Designing a nanobody against a MarR family regulator

The site on this target, a MarR family winged helix-turn-helix transcriptional regulator from Pseudomonadota, posed a mixed chemical problem. Its prolines, valines and alanine offered small nonpolar surfaces to cover, but among them lay polar and charged groups, which are costly to bury without a partner. The structures and binding changes described here all came from computation rather than measurement.

Target sequence: MAEHIADPEADRTLTLAGDLRVALGAVIRRLRDQANPGDLTWSQKSVLSRIEREGPATISALARAEGVRPQSMGATVSGLETAGWLHGAPDPNDGRQTVLSLTPACVDMIRA

Starting nanobody: EVQLVESGGGLVQAGGSLRLSCVASGITSLSNENAWYRQPPGNERDWVATIYRDNTYYADSVKGRFTVSRDNAKNTLYLQMNSLEPEDTATYYCWDSRYSIWGQGTLVTVSS

Here is the predicted structure of the unmutated complex.
Amino acid sequence: MAEHIADPEADRTLTLAGDLRVALGAVIRRLRDQANPGDLTWSQKSVLSRIEREGPATISALARAEGVRPQSMGATVSGLETAGWLHGAPDPNDGRQTVLSLTPACVDMIRA
Amino acid sequence: EVQLVESGGGLVQAGGSLRLSCVASGITSLSNENAWYRQPPGNERDWVATIYRDNTYYADSVKGRFTVSRDNAKNTLYLQMNSLEPEDTATYYCWDSRYSIWGQGTLVTVSS
Repeated sequence: MAEHIADPEADRTLTLAGDLRVALGAVIRRLRDQANPGDLTWSQKSVLSRIEREGPATISALARAEGVRPQSMGATVSGLETAGWLHGAPDPNDGRQTVLSLTPACVDMIRA
Repeated sequence: EVQLVESGGGLVQAGGSLRLSCVASGITSLSNENAWYRQPPGNERDWVATIYRDNTYYADSVKGRFTVSRDNAKNTLYLQMNSLEPEDTATYYCWDSRYSIWGQGTLVTVSS
């Protein structure tokens, strides 16, 4: 947490660290309030934020954590993968499951 | 200044092996998440493998043939590539999630 540093240029994009958790929450709420066609949905932003904090996760784990059905989480993740924000790989412990990780493009977007 | 430098690329015949290294400088340790990507000639950069803490994840195209590892004492990320195929020809890049930085790449050419 403390090793995650916020950038003081905060006038246009997302920021990082313990202040980051607060700032990300505030930014996510603001983007949700100003959402336009083509913007990330609140559910998509929540998923990205969780993976950033907690690391790669399966669809079932994400669904449980976000309080939605696995089918709904599958749809959310599919949109994020298509947009280039997530990529999936077989779970090393259960190859039938997919584990989702942030792409470098997504990490760049979150830091900006 | 934080930098990543890849090495170990070269020309190899199909079926051969190479071990890529990525040395990080300007930091005391690699982040929790490091990855290898590759860019085939004329194509987009594709995800290859990720290491997150003690877990490893692989793209379907390389699973069983490639192994990602790291040595935190040496700030070095590795990619062991076995059973190389012509389709593995690409410039390989390492990535560190904490700093969201890329190395300059090392070219791997696999001839038939």

Numbering ran sequentially along each chain, without an antibody scheme. Initially, the binder's framework residues Y37 and W102 lay against target P104, and W47 covered target H87 and A89. From CDR2, Y52 and Y57 rested around target P56 and P92. From CDR3, W95, S97, R98 and S100 met the helical stretch bearing target P104, V107, D108 and R111. Each round made substitutions in the baseline, the best binder design so far.

1. T50->Q and Y99->T replaced residues that only grazed target H87 and R111, respectively. Predicted binding was improved, and both entered the baseline. Binder Q50 formed a hydrogen bond to target S101, while T99 stayed peripheral. The longer reach of glutamine was a plausible reason, although the substitutions were not separated.

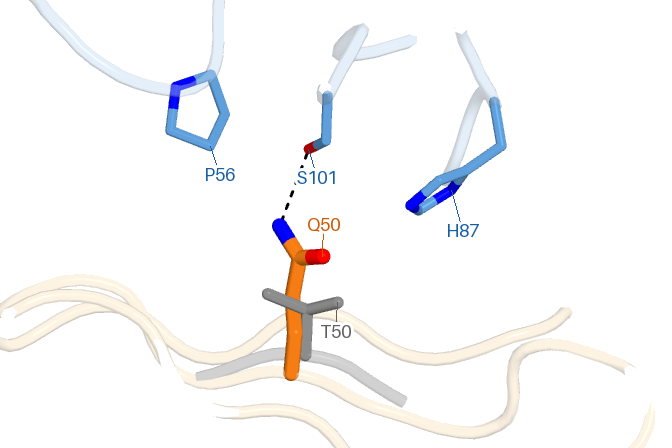
T50->Q is shown near target P56, H87 and S101, with the old side chain gray, the new one orange and target residues blue. Throughout, dashed lines are the polar contacts of just the one model drawn; some don't hold up in repeat predictions, and the text doesn't count them.

2. Q50->T and T99->H changed the partner of target S101 and a light contact with target R111. The variant was predicted to bind worse and was dropped. Binder T50 had no stable contact and H99 remained marginal. Losing the S101 bond probably outweighed a new one from binder Y52 to the backbone of target E54.

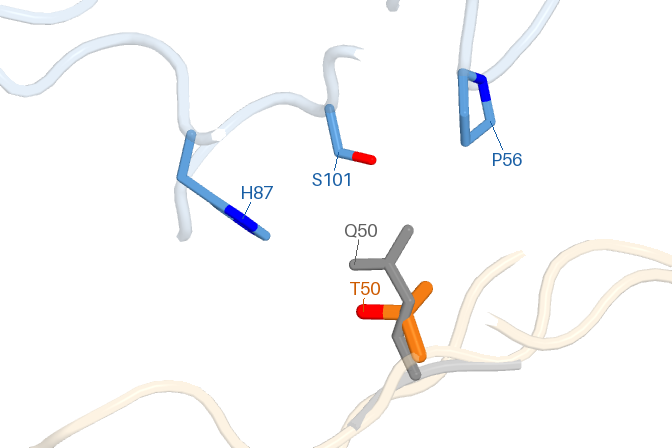
Q50->T is shown with target P56, H87 and S101.

3. N32->D altered a CDR1 residue with no lasting target contact, and T99->Y restored tyrosine beside target R111. The pair was strongly disfavored by the calculation and discarded. No reliable complex emerged. Since the starting design had accommodated Y99, suspicion fell on the added negative charge, but the contacts offered no explanation.

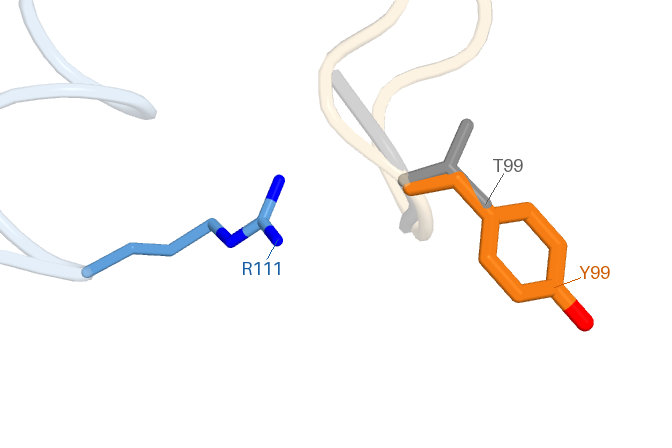
T99->Y is overlaid on the earlier design's pose beside target R111.

4. Y57->F removed the hydroxyl from a CDR2 ring resting on target P56, P92 and V99. This was predicted to weaken binding, so tyrosine stayed. Phenylalanine kept target P92 and V99 but exchanged P56 for A89. The ring may have settled less comfortably, though that shift alone did not explain the loss.

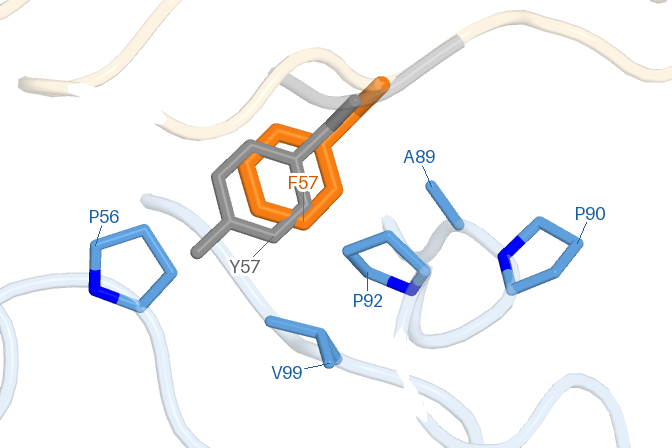
Y57->F is shown among target P56, A89, P90, P92 and V99.

5. Y58->L and R98->T changed residues at the rim, the first brushing target A89 and P90, the second now only brushing target R111. Predicted binding was reduced, and neither was kept. The same faint contacts persisted, leaving the cause unclear.

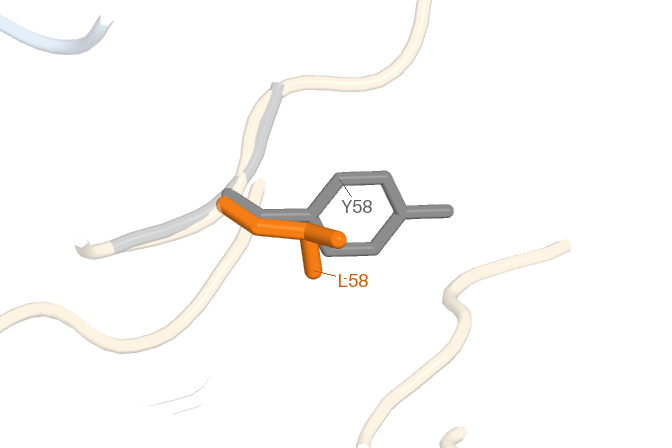
Y58->L is shown with no target residue near enough to draw.

6. S97->A and S100->T replaced two CDR3 serines, one now skimming target V107 and the other hydrogen-bonded to target D108. The variant was expected to be a much weaker binder and was set aside. Binder A97 made only slight contacts, while T100 leaned on target R111 and lost the D108 bond. Threonine retains a hydroxyl, so its extra methyl may have turned that group away.

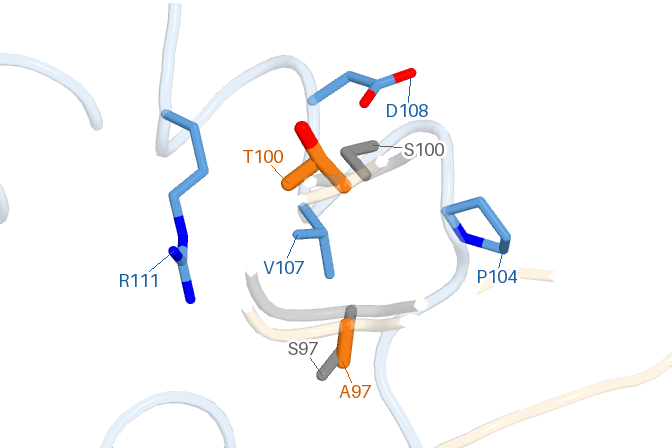
S100->T and S97->A are shown with target P104, V107, D108 and R111.

7. R98->Y put an aromatic ring in place of an arginine in light contact with target R111. Predicted binding was sharply reduced, and the baseline stood. The binder could not be placed with confidence. Arginine evidently mattered more than its contacts suggested, perhaps by supporting the shape of CDR3.

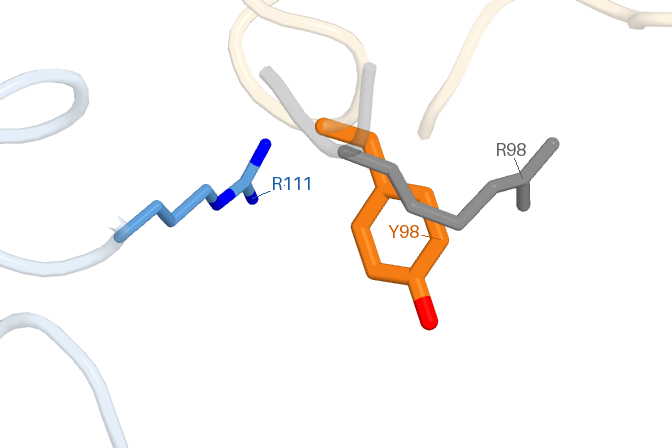
R98->Y is shown beside target R111.

8. R98->F and T99->V made two neighbors nonpolar, both at the fringe of target R111. The pair was predicted to bind far worse and was dropped. No dependable arrangement was found. This fitted a poor tolerance for rings at binder position 98, although the valine could have contributed.

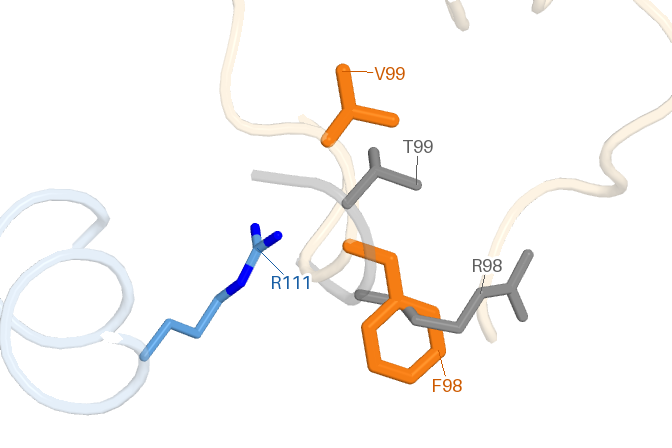
R98->F and T99->V are overlaid on the earlier pose near target R111.

9. Y52->N shortened a side chain covering target G55 and P56, and T56->V changed one grazing target P92. The calculation strongly disfavored the variant, and both were discarded. Its placement was uncertain. A small amide probably could not replace a broad ring against the target's glycine and proline, though that substitution was not tested alone.

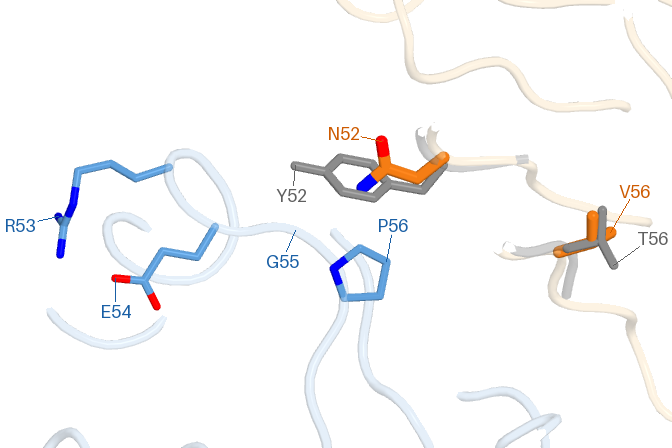
Y52->N and T56->V are overlaid on the earlier pose with target R53, E54, G55 and P56.

10. W95->L reduced the side chain lying on target P104 and V107, while S100->Y enlarged the partner of target D108. Together they were predicted to weaken binding greatly, and neither was kept. No trustworthy complex resulted. Lost nonpolar coverage, crowding at the helix, or both could have been responsible.

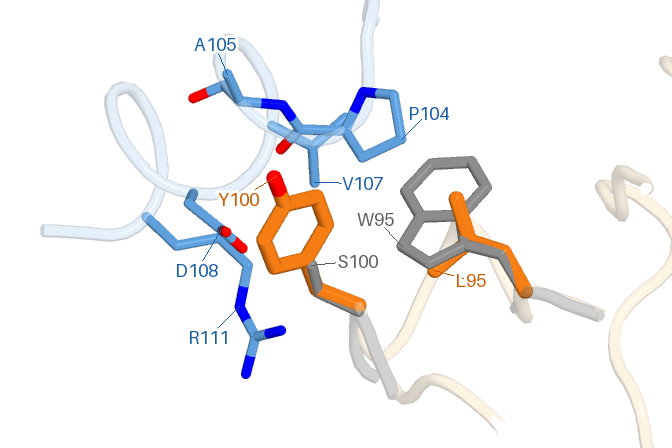
S100->Y and W95->L are overlaid on the earlier pose near target P104, V107, D108 and R111.

11. Y52->F removed a hydroxyl from the ring on target G55 and P56, and T99->Y changed the marginal contact with target R111. Predicted binding was essentially unchanged, so the baseline remained. Binder F52 covered target E54, G55 and P56, and Y99 stayed peripheral. The ring at position 52 seemed more important than its hydroxyl.

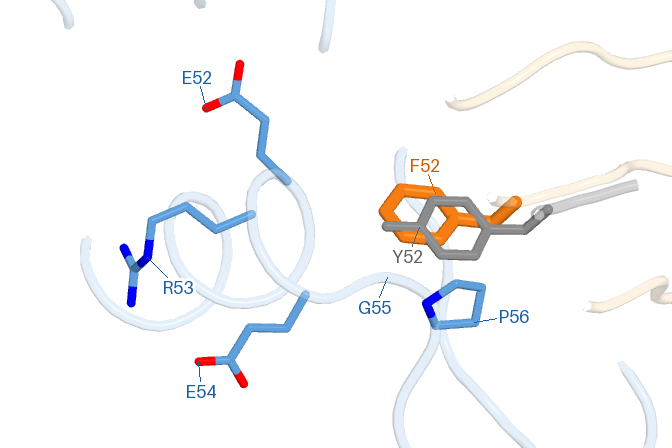
Y52->F is shown with target E52, R53, E54, G55 and P56.

12. T56->F and S100->H introduced rings at a faint contact with target P92 and at the hydrogen bond to target D108. The variant was expected to be a far weaker binder and was rejected. Its contacts could not be assigned reliably. As in rounds 6 and 10, loss of the small serine at position 100 was a likely contributor.

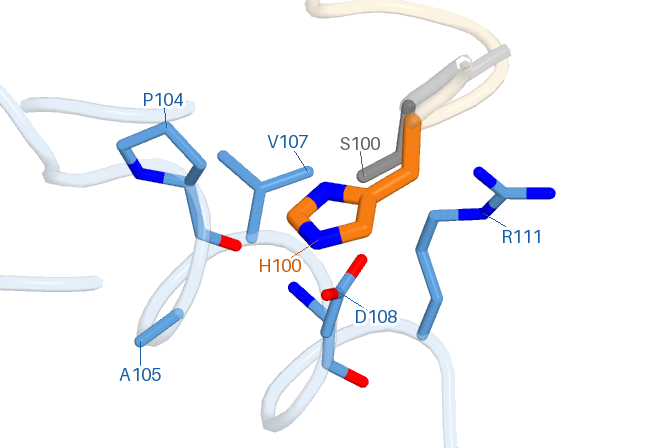
S100->H is overlaid on the earlier pose near target P104, V107, D108 and R111.

13. S100->D, made alone, replaced the hydroxyl bonded to target D108 with a carboxylate. Predicted binding was greatly reduced, and serine stayed. The model found no convincing complex. Aspartate probably removed a hydrogen-bond donor while bringing two negative charges together.

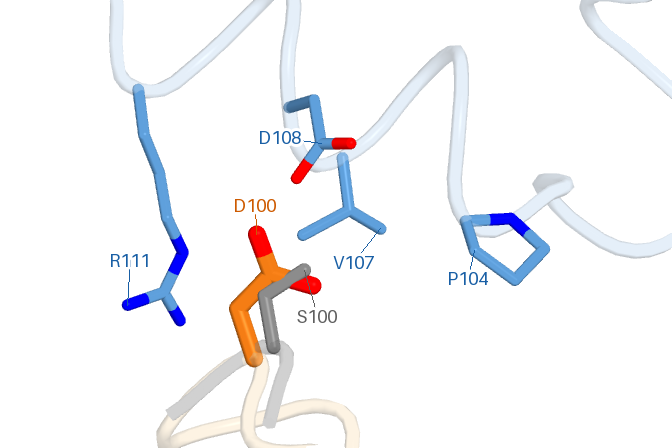
S100->D is shown with target P104, V107, D108 and R111.

14. S100->K placed a positive charge at the same contact with target D108. It was predicted to bind far worse and was discarded. No credible geometry emerged, despite the possibility of a salt bridge. With both charges disfavored, the position appeared to depend on small size and a well-placed hydroxyl.

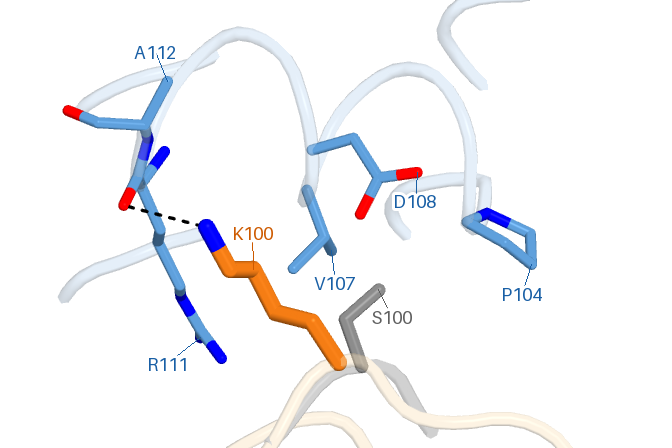
S100->K is shown with target P104, V107, D108, R111 and A112.

15. E33->G removed a CDR1 side chain brushing target S101 and L102, and S97->L enlarged one skimming target V107. The variant was expected to be a stronger binder and became the baseline. Binder L97 settled against target V107 and made a backbone hydrogen bond to target R111, while G33 had no persistent contact. Better nonpolar coverage and removal of an acid from the interface edge were both plausible reasons.

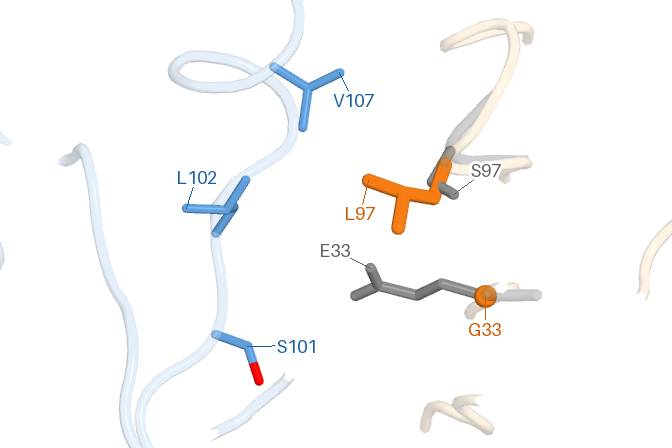
S97->L and E33->G are shown with target S101, L102 and V107.

16. Y58->M changed a light contact with target A89 and P90, and S100->L replaced the partner of target D108. The pair was heavily disfavored by the calculation and dropped. The binding geometry was unresolved. Leucine's side chain cannot donate a hydrogen bond, which likely left the target's aspartate unsatisfied, although methionine's share was unknown.

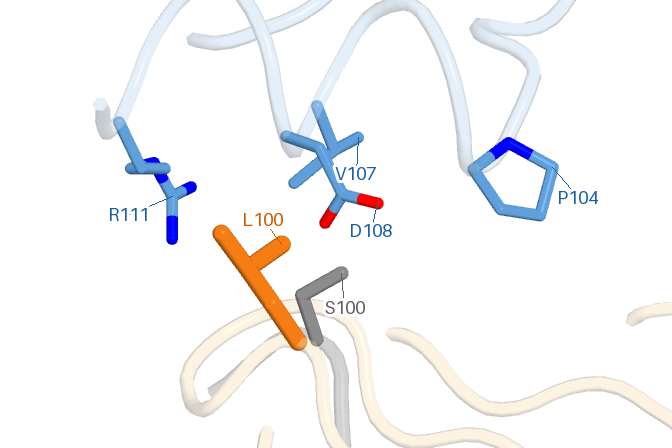
S100->L is overlaid on the earlier pose with target P104, V107, D108 and R111.

17. Y57->L replaced the ring on target P56, P92 and V99, while R98->H changed a residue that again had a backbone hydrogen bond to target R111. Predicted binding was much reduced, and the baseline held. Without a reliable complex, this round alone could not apportion the loss between CDR2 and CDR3.

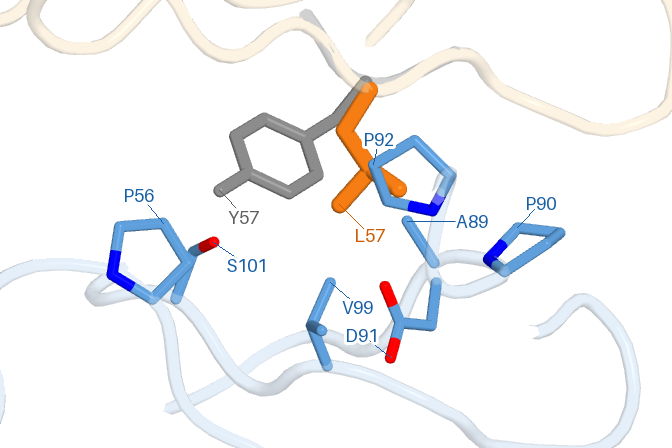
Y57->L is overlaid on the earlier pose near target P56, A89, P92 and V99.

18. Y57->L was made alone, at the same contact with target P56, P92 and V99. It was predicted to strengthen binding and joined the baseline. Leucine retained target P92 and V99, and binder Q50 gained a hydrogen bond to target H87. The smaller side chain may have let CDR2 seat better than either aromatic ring had. The result also implicated R98->H in the preceding loss.

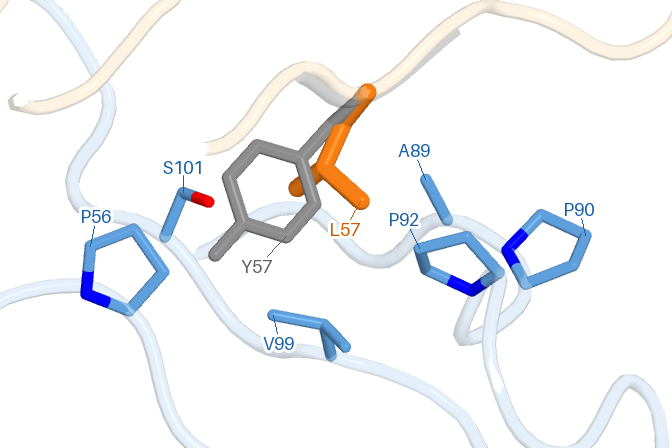
Y57->L is shown among target P56, A89, P90, P92, V99 and S101.

19. Q50->L exchanged the amide bonded to target H87 and S101 for a hydrocarbon of similar size. The variant was predicted to bind much worse, so glutamine stayed. No well-defined complex was obtained. Leucine presumably left both polar groups without a partner, consistent with the loss when threonine returned in round 2.

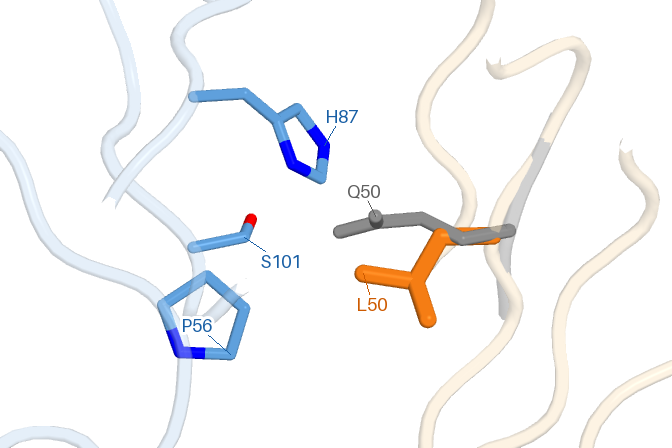
Q50->L is overlaid on the earlier pose with target P56, H87 and S101.

The best design came from round 18 and carried E33->G, T50->Q, Y57->L, S97->L and Y99->T. It was predicted to bind far better than the start, with a confidently modelled interface.

Final nanobody: EVQLVESGGGLVQAGGSLRLSCVASGITSLSNGNAWYRQPPGNERDWVAQIYRDNTLYADSVKGRFTVSRDNAKNTLYLQMNSLEPEDTATYYCWDLRTSIWGQGTLVTVSS

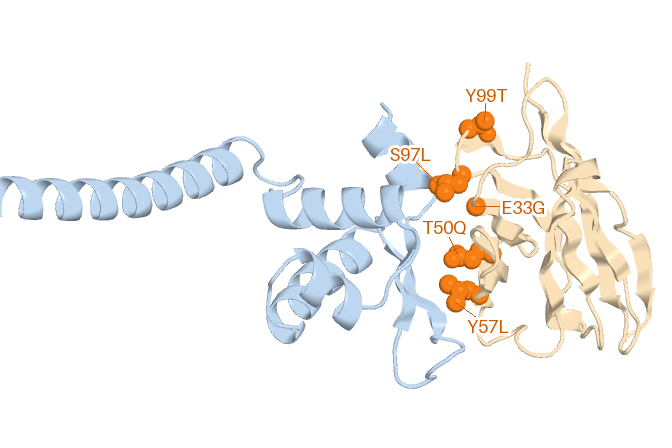
The final complex is shown with the target pale blue, the binder pale orange and side chains that differ from the start as orange spheres.

Overall, the predictions favored nonpolar coverage around two precise polar contacts: binder Q50 reaching target H87 and S101, and the small S100 meeting target D108. Coverage came from an aromatic ring at binder position 52 over target G55 and P56, leucine at 57 against target P92 and V99, and leucine at 97, introduced together with G33, against target V107. Binder Y37, W95 and W102 surrounded target P104, and W47 covered target H87 and A89, though none was tested alone.

The calculation also favored keeping binder R98 and the backbone hydrogen bonds from CDR3 to target R111, whereas position 99 appeared more permissive. The substitutions it argued against were rings at 98, threonine or leucine at 50, phenylalanine at 57, and every replacement tried for S100, whether charged, bulky or nonpolar.